Mutating a nanobody against holo-[acyl-carrier-protein] synthase

The starting design was a 125-residue nanobody set against a mostly helical patch of holo-[acyl-carrier-protein] synthase from the Parcubacteria group. Every structure and binding outcome here was computed, and none was measured. Residues are numbered sequentially along each chain, without an antibody numbering scheme.

Target sequence: MNSVRKNIGFDLVEIARFKKLGKNAPFFKKVFTERERLYCFLYKNPFPHLAGIFAAKEAAAKALGVNKFPFAAIEVRHAPSGKPELWLGGKRIKRVAVSISHTDTAAGAVVIVNGR

Starting nanobody: QVQLVETGGGLVQAGGSLRLSCAASGRLFSESLMAWFRQAPGTEREFVALISSDGLKFYADSVKGRFVISRDNDKNMAYLQMNSLKSEDTAIYYCGAGTGDRYGNVGSPNYYDYWGQGTQVTVSS

This is the structural model for those sequences.
């Protein structure tokens, strides 16, 4: 019997979690790369984007089955189209699809790992 | 403690190119976030491009694909190569430096501690 198993990760994060932290909190350096922080802080309201990137990292860890992964080791980048991408060790993870979305109060991300 | 001087502005026809330079003095240039902003008459100073101390680059949507920011830490210089210029690019261009260890809205002029006097870019049709 051929069992098809898709590696999928999902995470949902309250944006208020990031609003409570000061912009100078050590948390931001621990979780986000410099690239991710600069991307978010170009927006007038950076918190939905910070939450979205955080959710994508959580979803990626679940989809890749990595429990000890330092948050800053996975990097979320954006293609010229605006489409999110995952990077590890300076290389894009091409077999991964990621989607990020947010409301006024929450951000979510889905990561799907294609076995091929 | 940081002084910034912009050069390279001038009059150019639409579709043309200019290269702006920002000469910095002071010990902290290699550690600074450098940015270009511009201000047209009757408007507020708007973000154009930034480059981090490690060379990460970000652009305003209005200039993406046409402008290239760069830096040379050995010469304490930041540059803005402006290609495919349009009349709406006409403005005074300012170089700014952010030296803080804190995070804030880097697209806002208020983030930057040091500014040059600006250089005029005029794009004629």

The nanobody lay along the target helix running from E34 to L42. Its CDR2 residues L56 and F58 together covered the target's E34, R35, L38, Y39 and L42. The binder's L33 rested on target L38, and its F47 and L50 on target L42. From CDR3, V106 touched target F41 and L42 and made a backbone-to-backbone hydrogen bond with F41, while Y103 reached target K23, N24, K29, R37 and F41. The binder's D54 sat near the target's E34, which has the same charge.

Each round mutated the best design so far, called the reference, and was compared with it.

Round 1. The predicted affinity of S52K was lower. The binder's S52, in CDR2, had only grazed the target's E34 and L38, and with lysine the complex could not be modelled with confidence. A positive charge near E34 looks attractive, but there may have been too little room for so long a side chain.

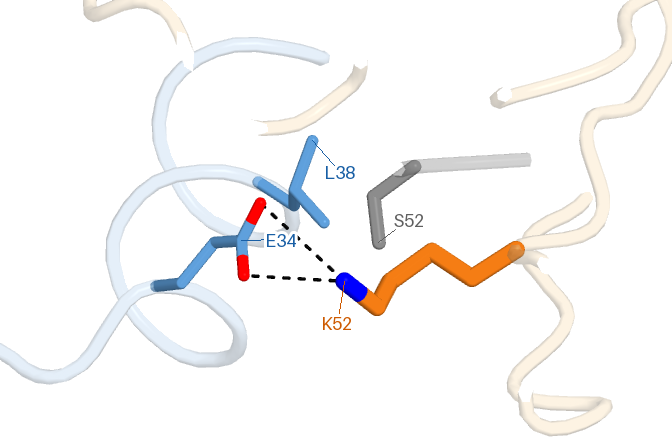
S52K beside target E34 and L38, with the old side chain in gray, the new one in orange and target residues in blue. Only one of the repeated predictions is pictured each time, with dashes for its possible hydrogen bonds; the text follows the consensus of the predictions, so the two can differ.

Round 2. The computed binding call for Y103L/G107T was a large loss. In CDR3, Y103 had spanned the target's K23, N24, K29, R37 and F41, while G107 lightly brushed F41 and L42. No dependable pose emerged. Leucine gives up the ring and hydroxyl, and threonine adds bulk where there was none, so either could have been responsible.

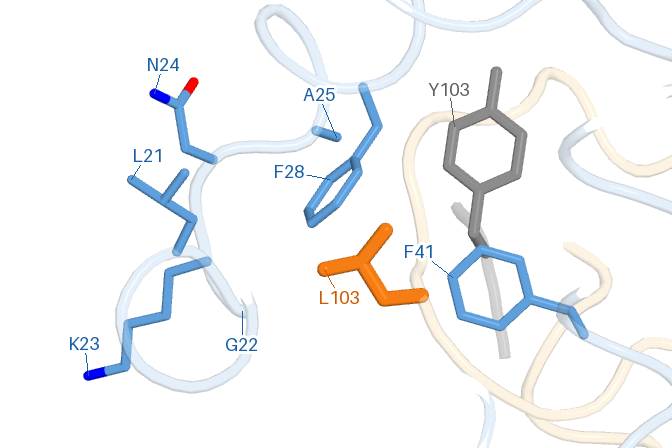
Y103L among target residues including K23, N24, F28 and F41.

Round 3. Grafting L56I onto the reference improved its predicted grip, and this became the new reference. Isoleucine met the same target residues as leucine had: E34, R35 and L38. The contacts do not explain the gain, though a side chain that branches nearer the backbone may fit this part of the helix more snugly.

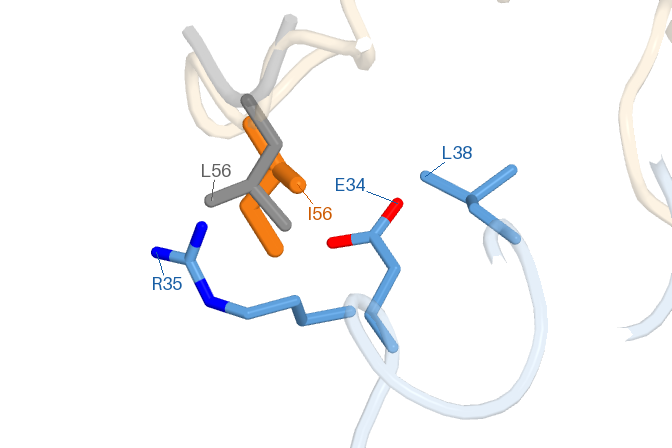
L56I against target E34, R35 and L38.

Round 4. The prediction placed L33T far below the reference. The binder's L33, in CDR1, had leaned on the target's L38, and the threonine variant had no reliable placement. A shorter, more polar side chain probably covers that hydrophobic leucine poorly.

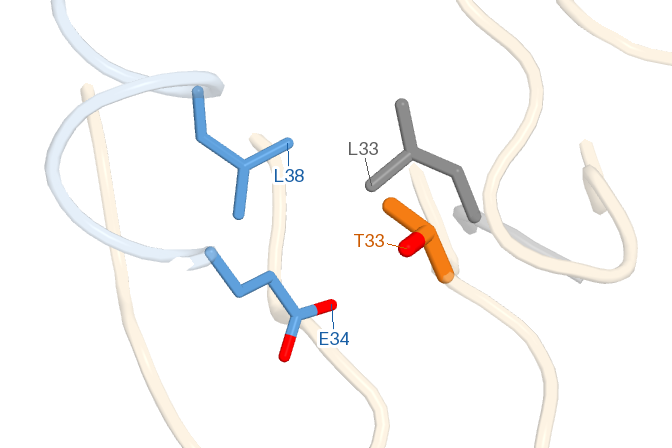
L33T near target E34 and L38.

Round 5. With Y103D, affinity was expected to hold roughly steady, so the reference stayed. In the model of the L56I design, the binder's Y103 lay against the target's F28 and F41. Aspartate gave up those aromatic contacts and formed a hydrogen bond to target N24, apparently an even trade. Tyrosine was therefore not essential here.

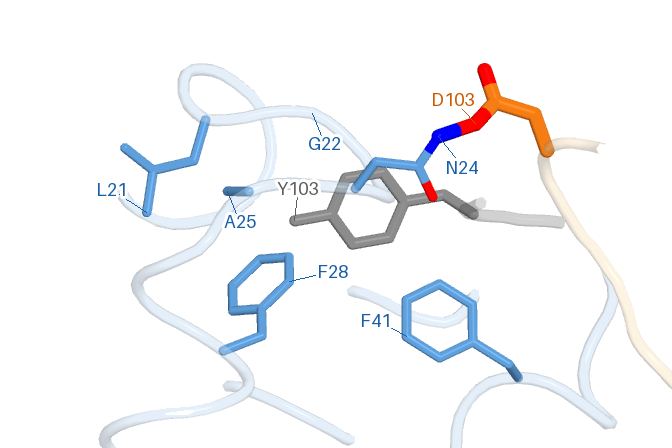
Y103D with target N24, F28, F41 and their neighbors.

Round 6. Relative to the reference, D54N was predicted to bind about the same, and it was not kept. Asparagine replaced the like-charge pairing with the target's E34 by a hydrogen bond, and the binder's Y103 picked up contacts with target N24 and R37. The tidier chemistry brought no clear benefit, perhaps because water already softened the repulsion.

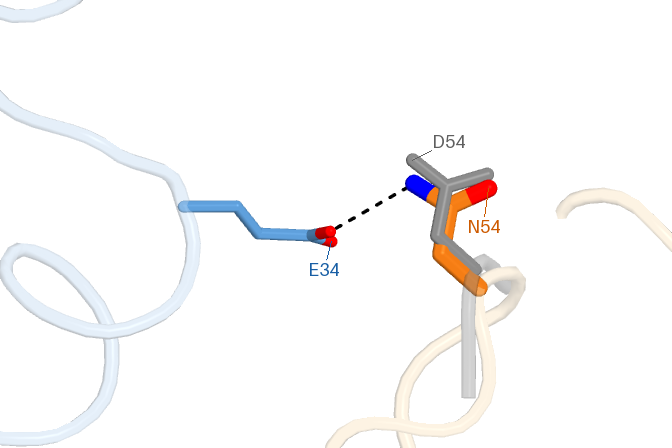
D54N next to target E34.

Round 7. The predicted affinity of G104T/G107Y was severely compromised. Both CDR3 glycines had been at the fringe of contact, G104 with the target's F41 and G107 with F41 and L42. The variant could not be placed convincingly. Glycine allows tight turns and close approaches that larger residues may prevent. G107 had also been replaced in round 2, which casts suspicion on that position, although it was never mutated alone.

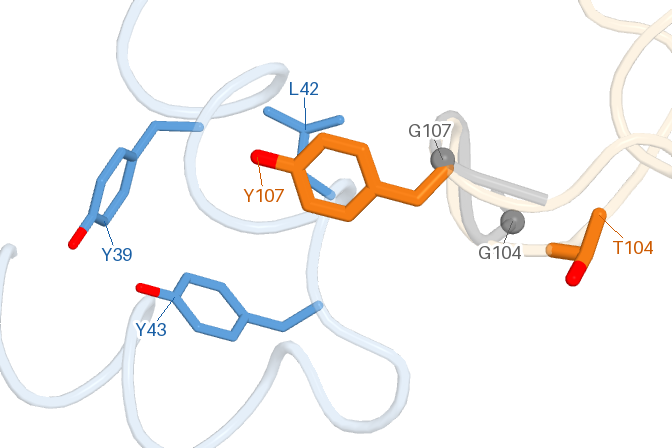
G107Y and G104T laid onto the earlier design's pose, with target Y39, L42 and Y43.

Round 8. For V106M, the computed call was a heavy loss. The binder's V106 had nestled against the target's F41 and L42 while hydrogen bonding to the F41 backbone. With methionine, the predicted pose became uncertain. Methionine is hydrophobic too, but its longer, floppier chain may not fit where the two backbones come so close.

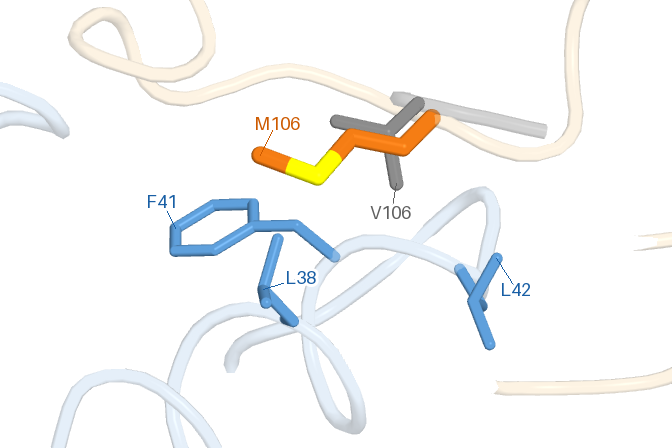
V106M beside target L38, F41 and L42.

Round 9. Adding G104F/N105V to the reference loosened its modelled grip. The binder's G104 had skimmed target F41, and its N105 had skimmed the stretch from F41 to K44. Both new side chains settled against target K23, and the binder's G107 gained a backbone hydrogen bond with F41. These added contacts do not account for the decline, and neither mutation can be singled out.

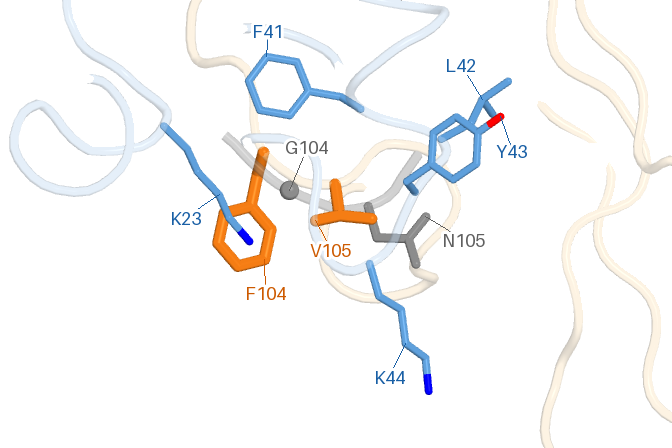
N105V and G104F with target K23 and F41 through K44.

Round 10. F58I landed far below the reference in the prediction. The binder's F58 had stretched across the target's R35, L38, Y39 and L42, and isoleucine left no trustworthy pose. A broad, flat ring can bridge successive turns of a helix, and the smaller branched side chain probably could not.

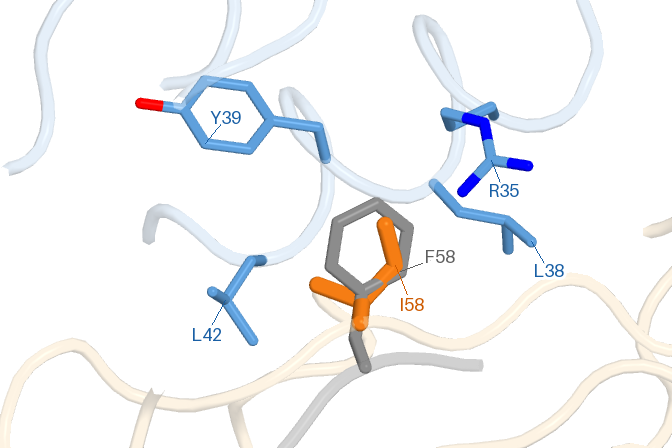
F58I facing target R35, L38, Y39 and L42.

Round 11. With S52D/Y103P, affinity was expected to fall sharply. The binder's S52 had sat just within reach of target E34 and L38, and its Y103 against F28 and F41. The modelling did not settle on a credible complex. Aspartate would bring another negative charge toward E34, and proline would constrain the CDR3 backbone, so both are plausible causes.

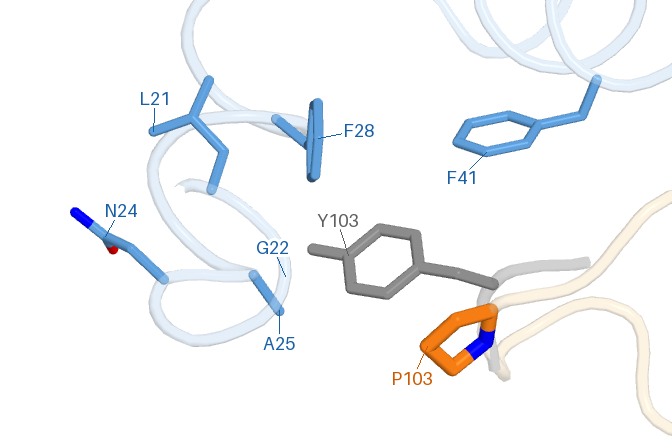
Y103P laid onto the earlier design's pose, near target N24, F28 and F41.

Round 12. Compared with the reference, S53K/V106T was predicted to bind worse. The binder's S53 had made only glancing contact with target E34, and lysine found no steady partner. T106 kept the backbone hydrogen bond to target F41 but lost valine's side-chain contacts with F41 and L42. Swapping a methyl for a hydroxyl on this hydrophobic spot may have been the cost, though the lysine could have contributed.

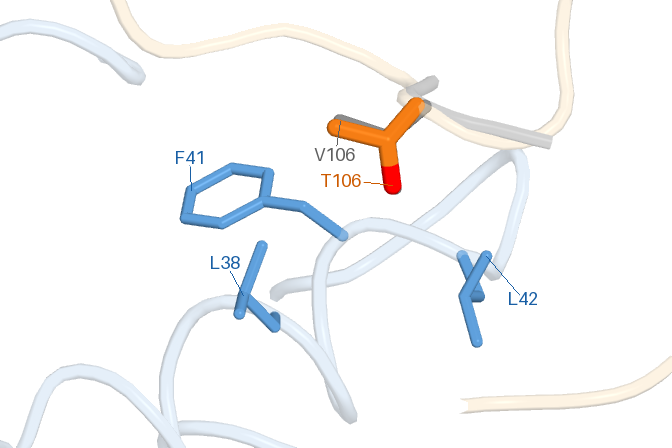
V106T beside target L38, F41 and L42.

Round 13. The predicted affinity of S52N was much lower. Serine's faint contacts with target E34 and L38 again gave way to an unreliable pose. Lysine, asparagine and aspartate (the latter in a pair) had all fared badly here. They differ in charge but are all larger than serine, which suggests that space was the limit.

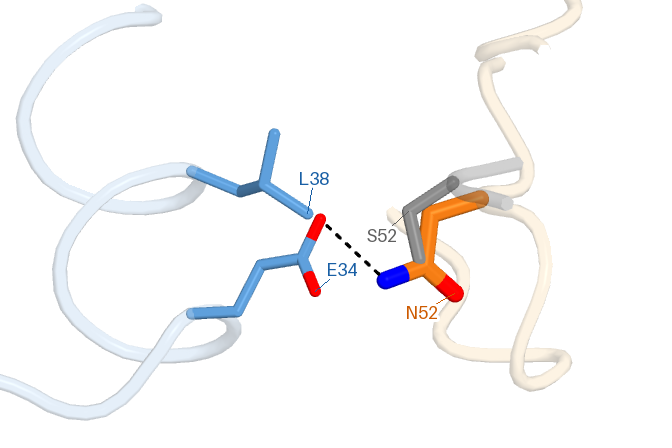
S52N near target E34 and L38.

Round 14. The computed binding call for Y103N was a gain, making L56I/Y103N the reference. Where tyrosine had lain against target F28 and F41, asparagine touched K23 and F41 and hydrogen bonded to the K23 backbone. Its own backbone bonded to target N24. These links to the target's loop seem to have outweighed the loss of contact between the binder's V106 and F41. Unlike aspartate in round 5, asparagine has a side chain that can donate a hydrogen bond to a backbone carbonyl.

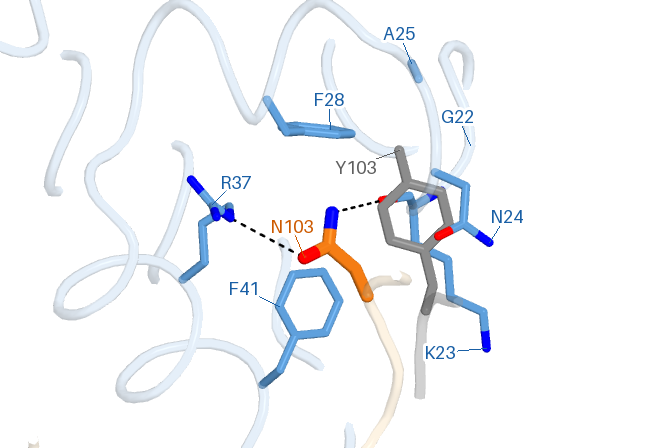
Y103N among target residues including K23, N24 and F41.

Round 15. Grafting N103Y/G104Y onto the reference tightened its predicted grip, and both mutations were kept. The binder's G104 had scarcely reached target K23 and F41, whereas Y104 lay against both and against the target's F47. Position 103 left K23, N24 and F41, and the restored tyrosine touched target E34 and L38, hydrogen bonding to E34. Elsewhere in the binder, D101 gained a backbone hydrogen bond to target R37, R102 bonded to the N24 backbone, and L50 met L38 as L33 lost it. CDR3 appears to have rearranged, with Y104 taking over the site beside F41.

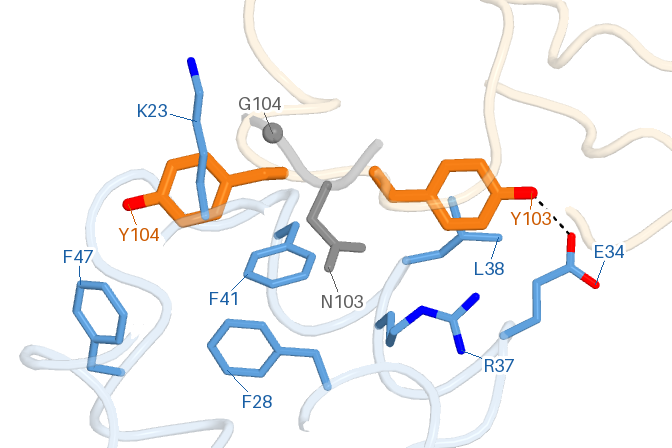
N103Y and G104Y with target residues including K23, E34, L38, F41 and F47.

The round 15 design was the best overall, with a confidently modelled interface and far better predicted binding than the start. Because position 103 had returned to tyrosine, its net change was just L56I/G104Y. G104Y was thus the only difference from the round 3 design, which points to it as the source of the further gain.

Final nanobody: QVQLVETGGGLVQAGGSLRLSCAASGRLFSESLMAWFRQAPGTEREFVALISSDGIKFYADSVKGRFVISRDNDKNMAYLQMNSLKSEDTAIYYCGAGTGDRYYNVGSPNYYDYWGQGTQVTVSS

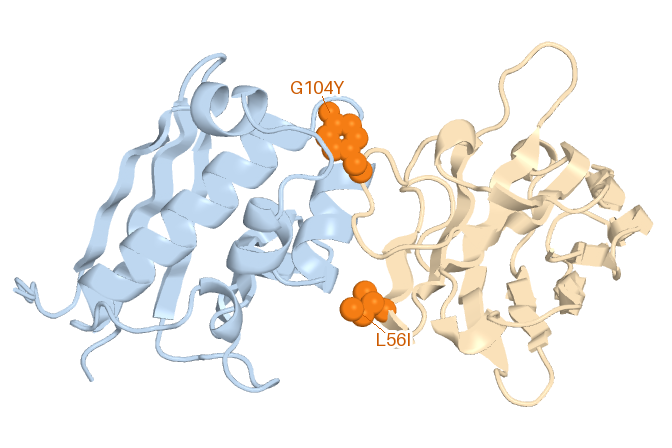
The final complex, with the target in pale blue, the binder in pale orange and the side chains that differ from the start as orange spheres.

Against this target, the predictions favor hydrophobic cover over its L38, F41 and L42. On the binder, that means an aromatic ring at 58, isoleucine at 56 and a compact valine at 106, whose backbone bonds to target F41, supported by the binder's F47 and L50. They also favor tyrosine at 104, reaching target K23, F41 and F47, although phenylalanine there did not help when paired with N105V.

Around that core, the models favor polar partners: the binder's S52 and Y103 for target E34, D101 for a salt bridge with K29, and R102 for the backbone of N24 and A25. Position 103 depends on its neighbor, with asparagine preferred beside G104 and tyrosine serving well beside Y104. The predictions argue against enlarging S52, replacing L33 with threonine, removing the ring at 58, or lengthening V106. More tentatively, since the evidence comes from paired mutations, they favor keeping 106 nonpolar and 107 as glycine.